Researcher: The target is a peptidase S24/S26A/S26B/S26C domain-containing protein from Alistipes, and the binder is a nanobody.

Target sequence: MLKESTDATVPHNRIRYWVDVDATAGGITLFDDQVTTKYIDLDIPEFRDCTDAVNLYGDSMLPLYKSGQIIILKEWMESFIDYGNVYLVITKRGNRMVKYLRKGSDAQHVLCVSENKDFDPFEIEKEDILRLYLVKGGISKNTL

Starting nanobody: EVQLVESGGGLVQAGGSLRLSCVASGIAISILVIAWYRQPPGNERDWVATIHKEEIFYADSVKGRFTVSRDNAKNTLYLQMNSLEPEDTATYYCWDVMLQIWGQGTLVTVSS

How does this design sit?

Modeller: Every structure and binding outcome here is computed rather than measured. Numbering is sequential along each chain, without an antibody scheme.

The nanobody's CDR3 lays V97, M98 and L99 across a hydrophobic surface that includes target W18, V19 and I90. Binder Y37, W47, T50 and W95 hydrogen-bond to the target backbone from K92 to G94. CDR1 meets target W18 and the stretch from T37 to Y39, while CDR2 reaches target L130 and R131. Each variant is compared with the parent sequence, the best design so far.

Researcher: What does I27V+A28K+F57Y+L99G do? On the target, I27 contacts K38, A28 grazes T36, F57 rests against K92 and L130, and L99 covers W18 and V19.

Modeller: Predicted binding is weaker. V27 and the new tyrosine keep the old contacts, but K28 finds no steady partner and G99 only brushes target W18 and K38. Losing leucine's hydrophobic bulk may contribute, though no mutation is isolated.

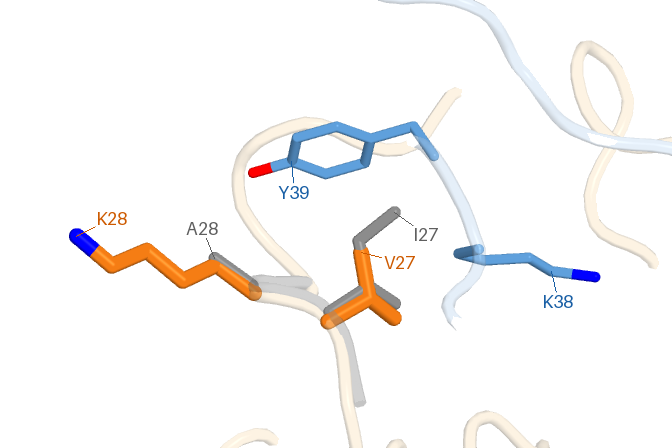
I27V+A28K near target K38 and Y39, with the parent overlaid on the new pose, old side chains gray, new ones orange and target residues blue. Throughout, dashed lines are the polar contacts of just the one model drawn; the text goes by what most predictions agree on, which may be fewer bonds.

Researcher: And I27Q+E55W? I27 leans on target K38, while E55 skims target L130.

Modeller: The pair is predicted to weaken binding greatly. Neither new side chain holds a contact, the nanobody shifts, and its Q100 leaves target Y57. Either mutation could be responsible.

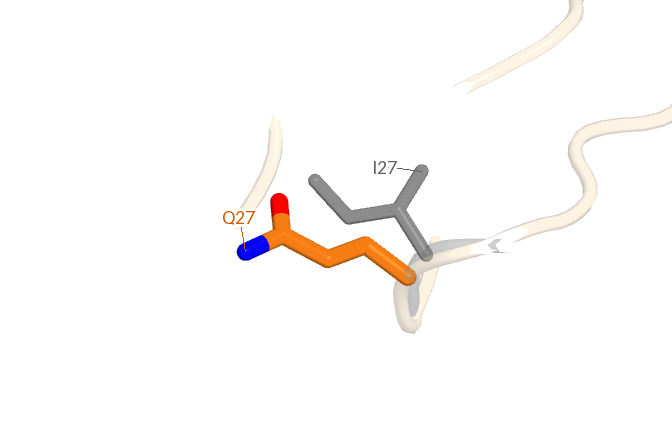
I27Q, with the parent overlaid on the new pose and no target residue close enough to draw.

Researcher: How about I27L+F57Y+L99R+I101K? The old residues meet the target at K38, at K92 and L130, at W18 and V19, and faintly at D20, respectively.

Modeller: This variant has weaker predicted binding. K101 forms salt bridges with target D20 and D22, and L27 and R99 touch target W18. However, binder M98 loses target W18 and binder I31 loses target Y39. The new charge pairs may not repay that lost packing.

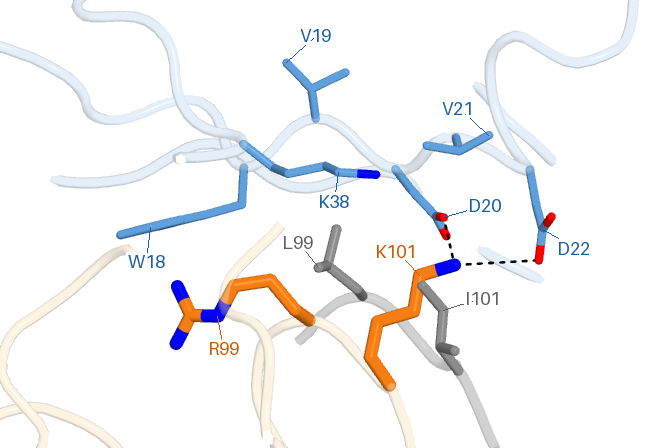
L99R+I101K among target W18, V19, D20 and D22.

Researcher: What about T50R? This threonine hydrogen-bonds to the backbone of target K92.

Modeller: Predicted binding is much weaker, and the nanobody cannot be placed reliably. A long, positive arginine probably fits poorly where a small side chain meets the backbone beside target K92 and R93.

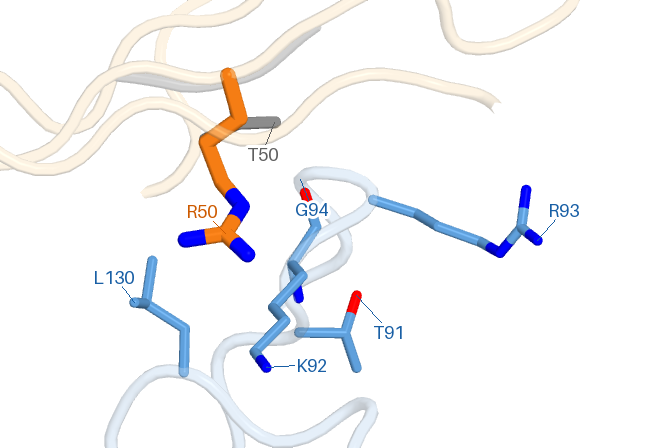
T50R superimposed on the parent's pose, beside target K92, R93 and G94.

Researcher: L32D+T50I changes that same hydrogen-bonding threonine, plus a leucine that grazes target W18. What happens?

Modeller: It is predicted to weaken binding sharply, leaving no dependable pose. Isoleucine lacks threonine's hydroxyl, and aspartate brings charge toward an aromatic surface. Either could be costly.

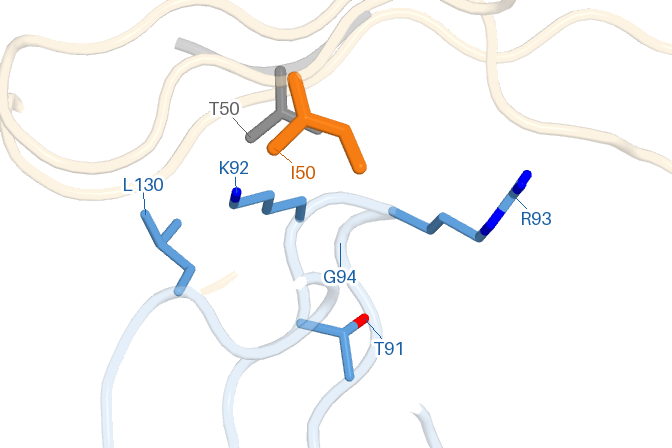
T50I superimposed on the parent's pose, near target K92, R93 and L130.

Researcher: And F57R alone, replacing the ring against target K92 and L130?

Modeller: Predicted binding becomes far weaker, with no trustworthy placement. A ring can lie along leucine and the hydrocarbon stem of lysine, whereas arginine probably suffers from the lysine's like charge.

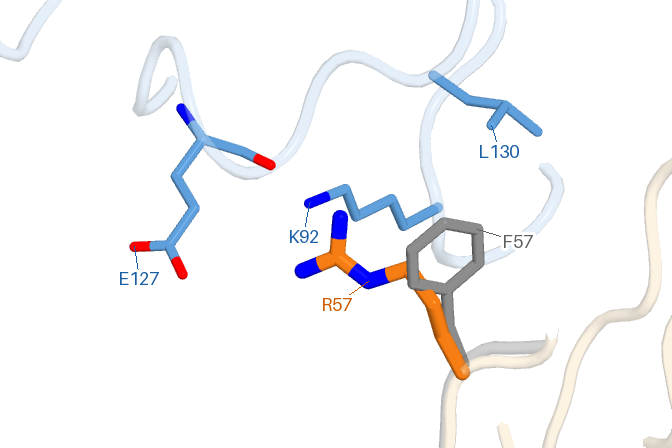
F57R superimposed on the parent's pose, with target K92, E127 and L130.

Researcher: Consider I31T+L32Y+F57I+L99M. I31 contacts target W18, T37 and Y39, and L32 brushes that tryptophan. F57 spans target K92 and L130, and L99 target W18 and V19.

Modeller: Together they are predicted to weaken binding. Y32 gains hydrogen bonds to target W18 and D52, but T31 only grazes target R16, I57 gives up target L130, and M99 gives up target V19. The lost hydrophobic contact plausibly outweighs the gains.

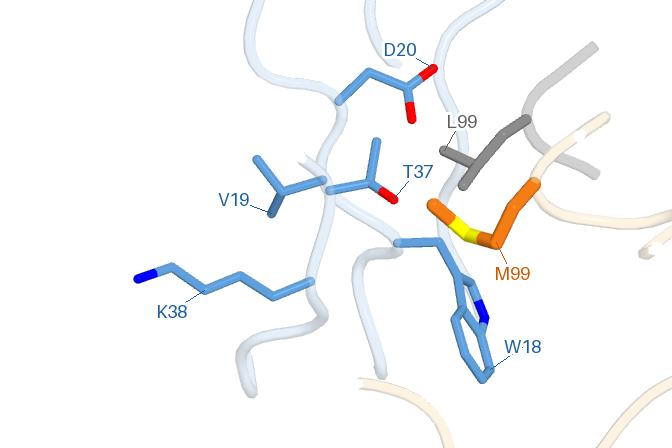
L99M beside target W18, V19 and D20.

Researcher: What follows from V33W+T50Q? V33 lightly touches target I90 and L130, and T50 bonds to the target's K92 backbone.

Modeller: Much weaker predicted binding, without a reliable pose. Both side chains grow, so crowding is a reasonable guess, but their effects cannot be separated.

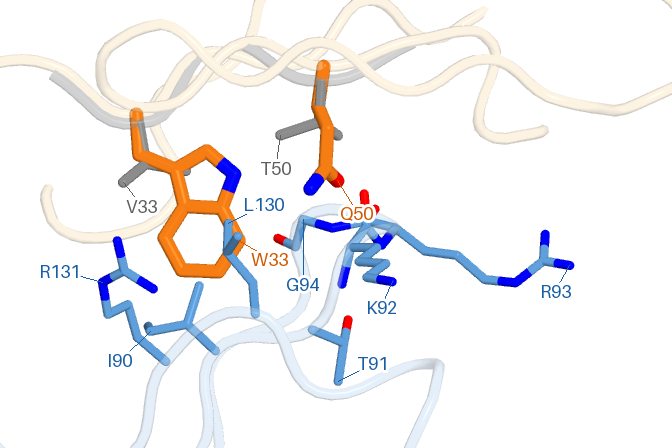
V33W+T50Q superimposed on the parent's pose, near target I90, K92 and L130.

Researcher: How does I27H+L99F fare? It replaces the isoleucine at target K38 and the leucine over target W18 and V19.

Modeller: Predicted binding is weaker. H27 meets target Y39 and F99 meets target W18 and T37, but the nanobody moves and its I31 loses target Y39. The rings may fit only at their neighbours' expense.

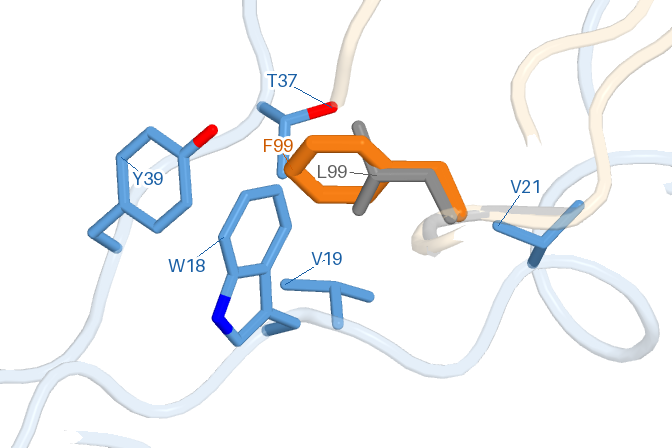
L99F near target W18, V19 and T37, with the parent overlaid on the new pose.

Researcher: What about I27D, again changing the residue against target K38?

Modeller: This mutation is predicted to strengthen binding, and it enters the parent sequence. D27 hydrogen-bonds to the backbone of target K38 and nestles against target T37 and Y39. Binder L32 also settles against target W18 and K38. A short hydrogen-bond acceptor seems to suit this backbone, perhaps helped by the lysine's positive charge.

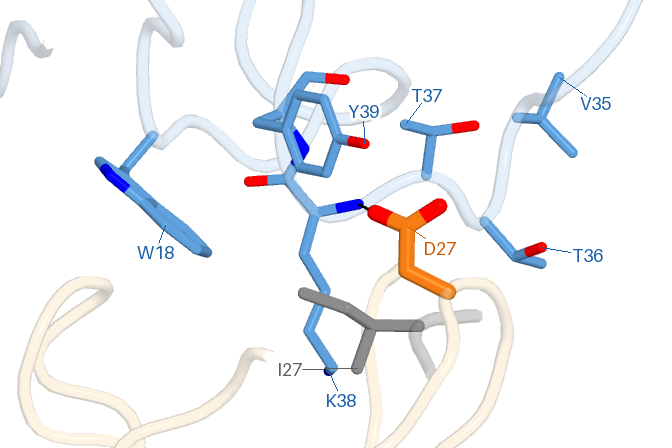
I27D alongside target T37, K38 and Y39.

Researcher: On that parent, what does V33I+K53R+F57Y+L99K do? V33 skims target I90 and L130, and K53 has no steady partner. F57 contacts target K92 and L130, and L99 target W18, V19 and K38.

Modeller: Predicted binding is stronger, so all four mutations carry forward. I33 sits against target I90, and R53 forms a salt bridge with target E75, despite lying near the positive target R131. Binder Y57 keeps the ring's contacts, while K99 retains only target W18. The fuller packing at 33 and the salt bridge are plausible contributors, though neither is tested alone.

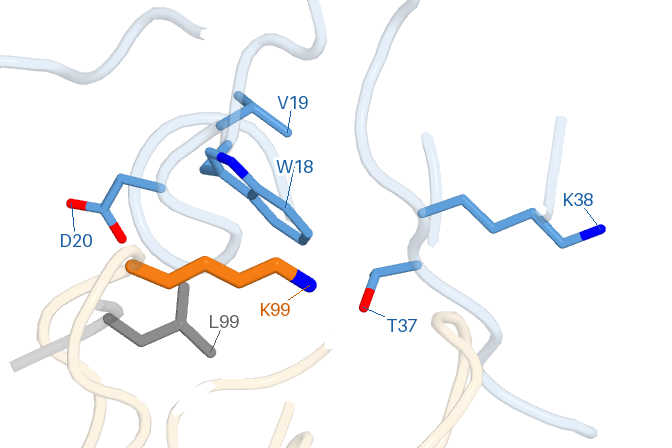
L99K near target W18, V19 and K38.

Researcher: And V97F? The valine lies against target I90 and G94.

Modeller: It is predicted to weaken binding severely, and no credible pose emerges. Contact with a glycine means a close approach to the backbone, probably leaving no room for a phenyl ring.

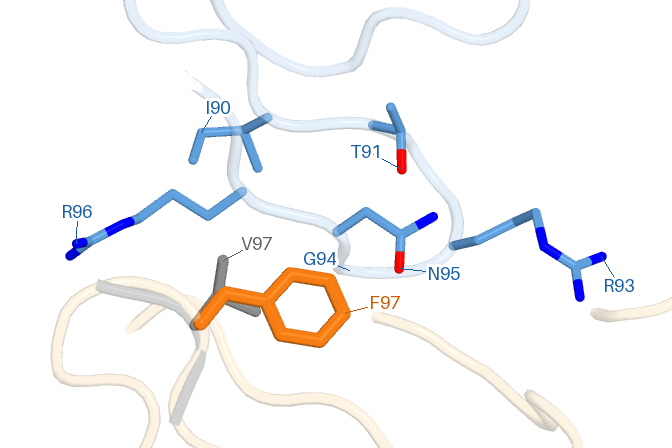
V97F superimposed on the parent's pose, beside target I90, G94 and R96.

Researcher: What of M98E+K99V? M98 sits among target W18, L88, I90 and Y133, with a backbone hydrogen bond to target R96. K99 touches target W18.

Modeller: Predicted binding is far weaker, and the placement is too uncertain to read contacts. Burying glutamate in methionine's hydrophobic niche is a likely penalty, although K99V may contribute.

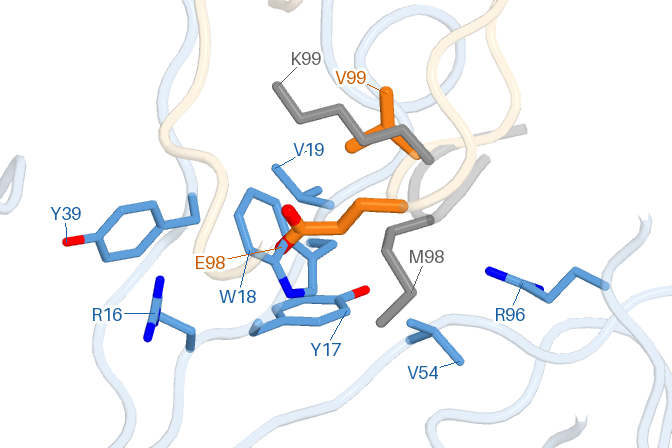
M98E+K99V superimposed on the parent's pose, near target W18, V19 and R96.

Researcher: How about G26L+Y57H? G26 grazes target T36, T37 and K38, and binder Y57 rests on target K92 and L130.

Modeller: The pair gives stronger predicted binding, and this variant becomes the parent sequence. L26 only brushes target V21 and the loop from Q34 to T37, while H57 keeps target K92 alone. Elsewhere, binder Q3 hydrogen-bonds to target D20, binder I101 leans on that aspartate, and K99 reaches target V19, though CDR1 loses contacts with target K38 and Y39. The mutated residues' own contacts do not explain the gain, which may be indirect.

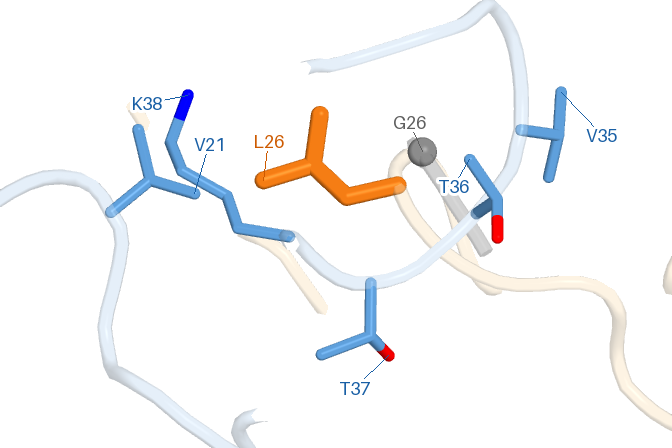
G26L beside target V21, V35, T36 and T37.

Researcher: What happens with A28Y+H57F+M98F+Q100Y? A28 has no steady contact, and H57 touches target K92. M98 sits among target W18, L88, I90 and Y133, and Q100 meets target Y57 and R96.

Modeller: Predicted binding is much weaker. Y28 finds no partner, F57 regains target L130, and Y100 keeps glutamine's neighbours. F98 trades target L88 for D52, V54 and L73. Meanwhile the pose changes, and binder Q3 and W47 lose their hydrogen bonds to the target. Bulkier CDR3 rings may lever the nanobody out of position, but no single mutation can be blamed.

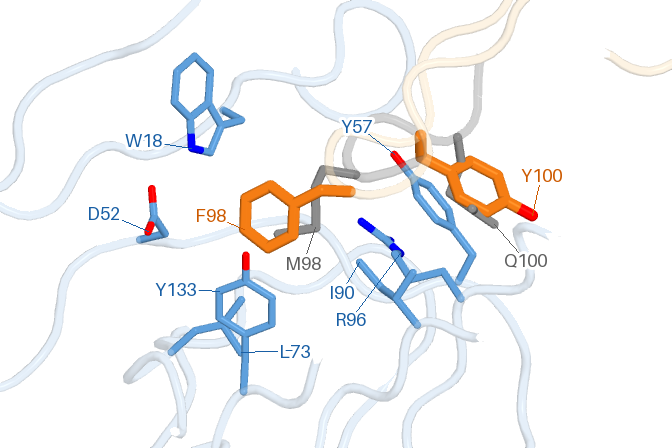
M98F+Q100Y among target W18, Y57, I90, R96 and Y133.

Researcher: And L26G+H52Y+H57Y+K99R? L26 skims target V21 and Q34 to T37, and H52 hydrogen-bonds to target R131. H57 contacts target K92, and K99 target W18 and V19.

Modeller: These mutations are predicted to weaken binding. G26 grazes only target T36, and Y52 touches target R131 without the hydrogen bond. Binder Y57 and R99 keep the previous partners, but R53 loses its salt bridge, and Q3 and W47 their hydrogen bonds. Those polar losses may together account for the decline.

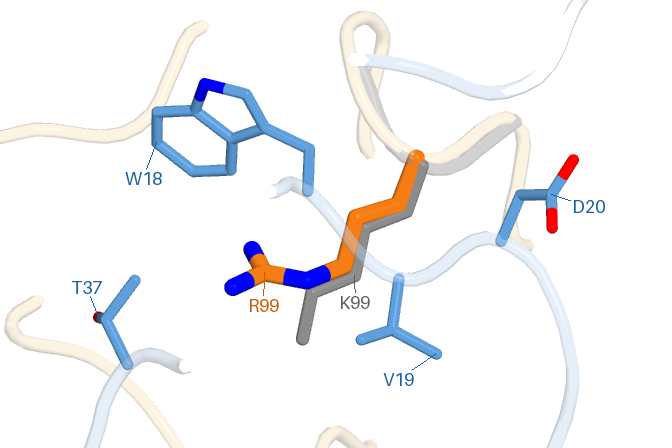
K99R beside target W18, V19, D20 and T37.

Researcher: Which design is best overall?

Modeller: The one carrying G26L+I27D+V33I+K53R+F57H+L99K. Its predicted binding is much stronger than the starting design's, and its interface is modelled with confidence.

Final nanobody: EVQLVESGGGLVQAGGSLRLSCVASLDAISILIIAWYRQPPGNERDWVATIHREEIHYADSVKGRFTVSRDNAKNTLYLQMNSLEPEDTATYYCWDVMKQIWGQGTLVTVSS

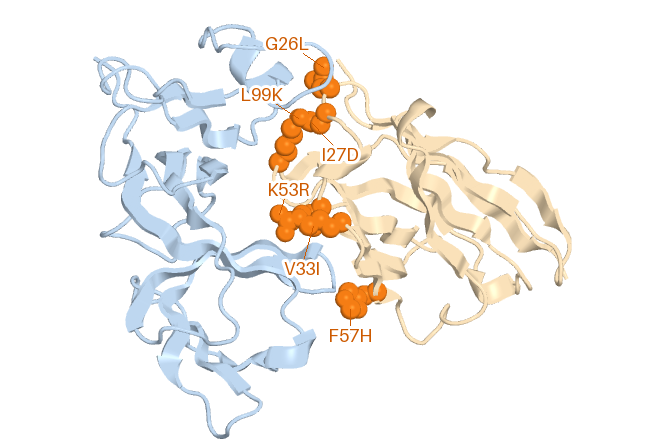
The final complex, with the target pale blue, the binder pale orange and side chains that differ from the start as orange spheres.

Researcher: What does this target want from a binder?

Modeller: The predictions favor moderately sized hydrophobic side chains at the centre: binder I31, L32 and M98 around target W18, and binder I33, V97 and M98 around target I90. Beside them, binder Y37, W47, T50 and W95 supply hydrogen bonds to the target backbone from K92 to G94.

Around that core, they favor matched polar groups: D27 at target T37, Q3 at target D20, R53 at target E75, and H52 and E55 at target R131. Binder position 57 appears to suit a ring against target K92, while position 99 accepts leucine or lysine along target W18.

The clearest things to avoid are arginine at binder position 50 or 57 and phenylalanine at 97, each predicted to weaken binding greatly on its own. Combined mutations also argue, less directly, against other replacements of T50 and against charge or extra bulk at 98. Added contacts deserve caution whenever the modelled pose gives up established ones to make them.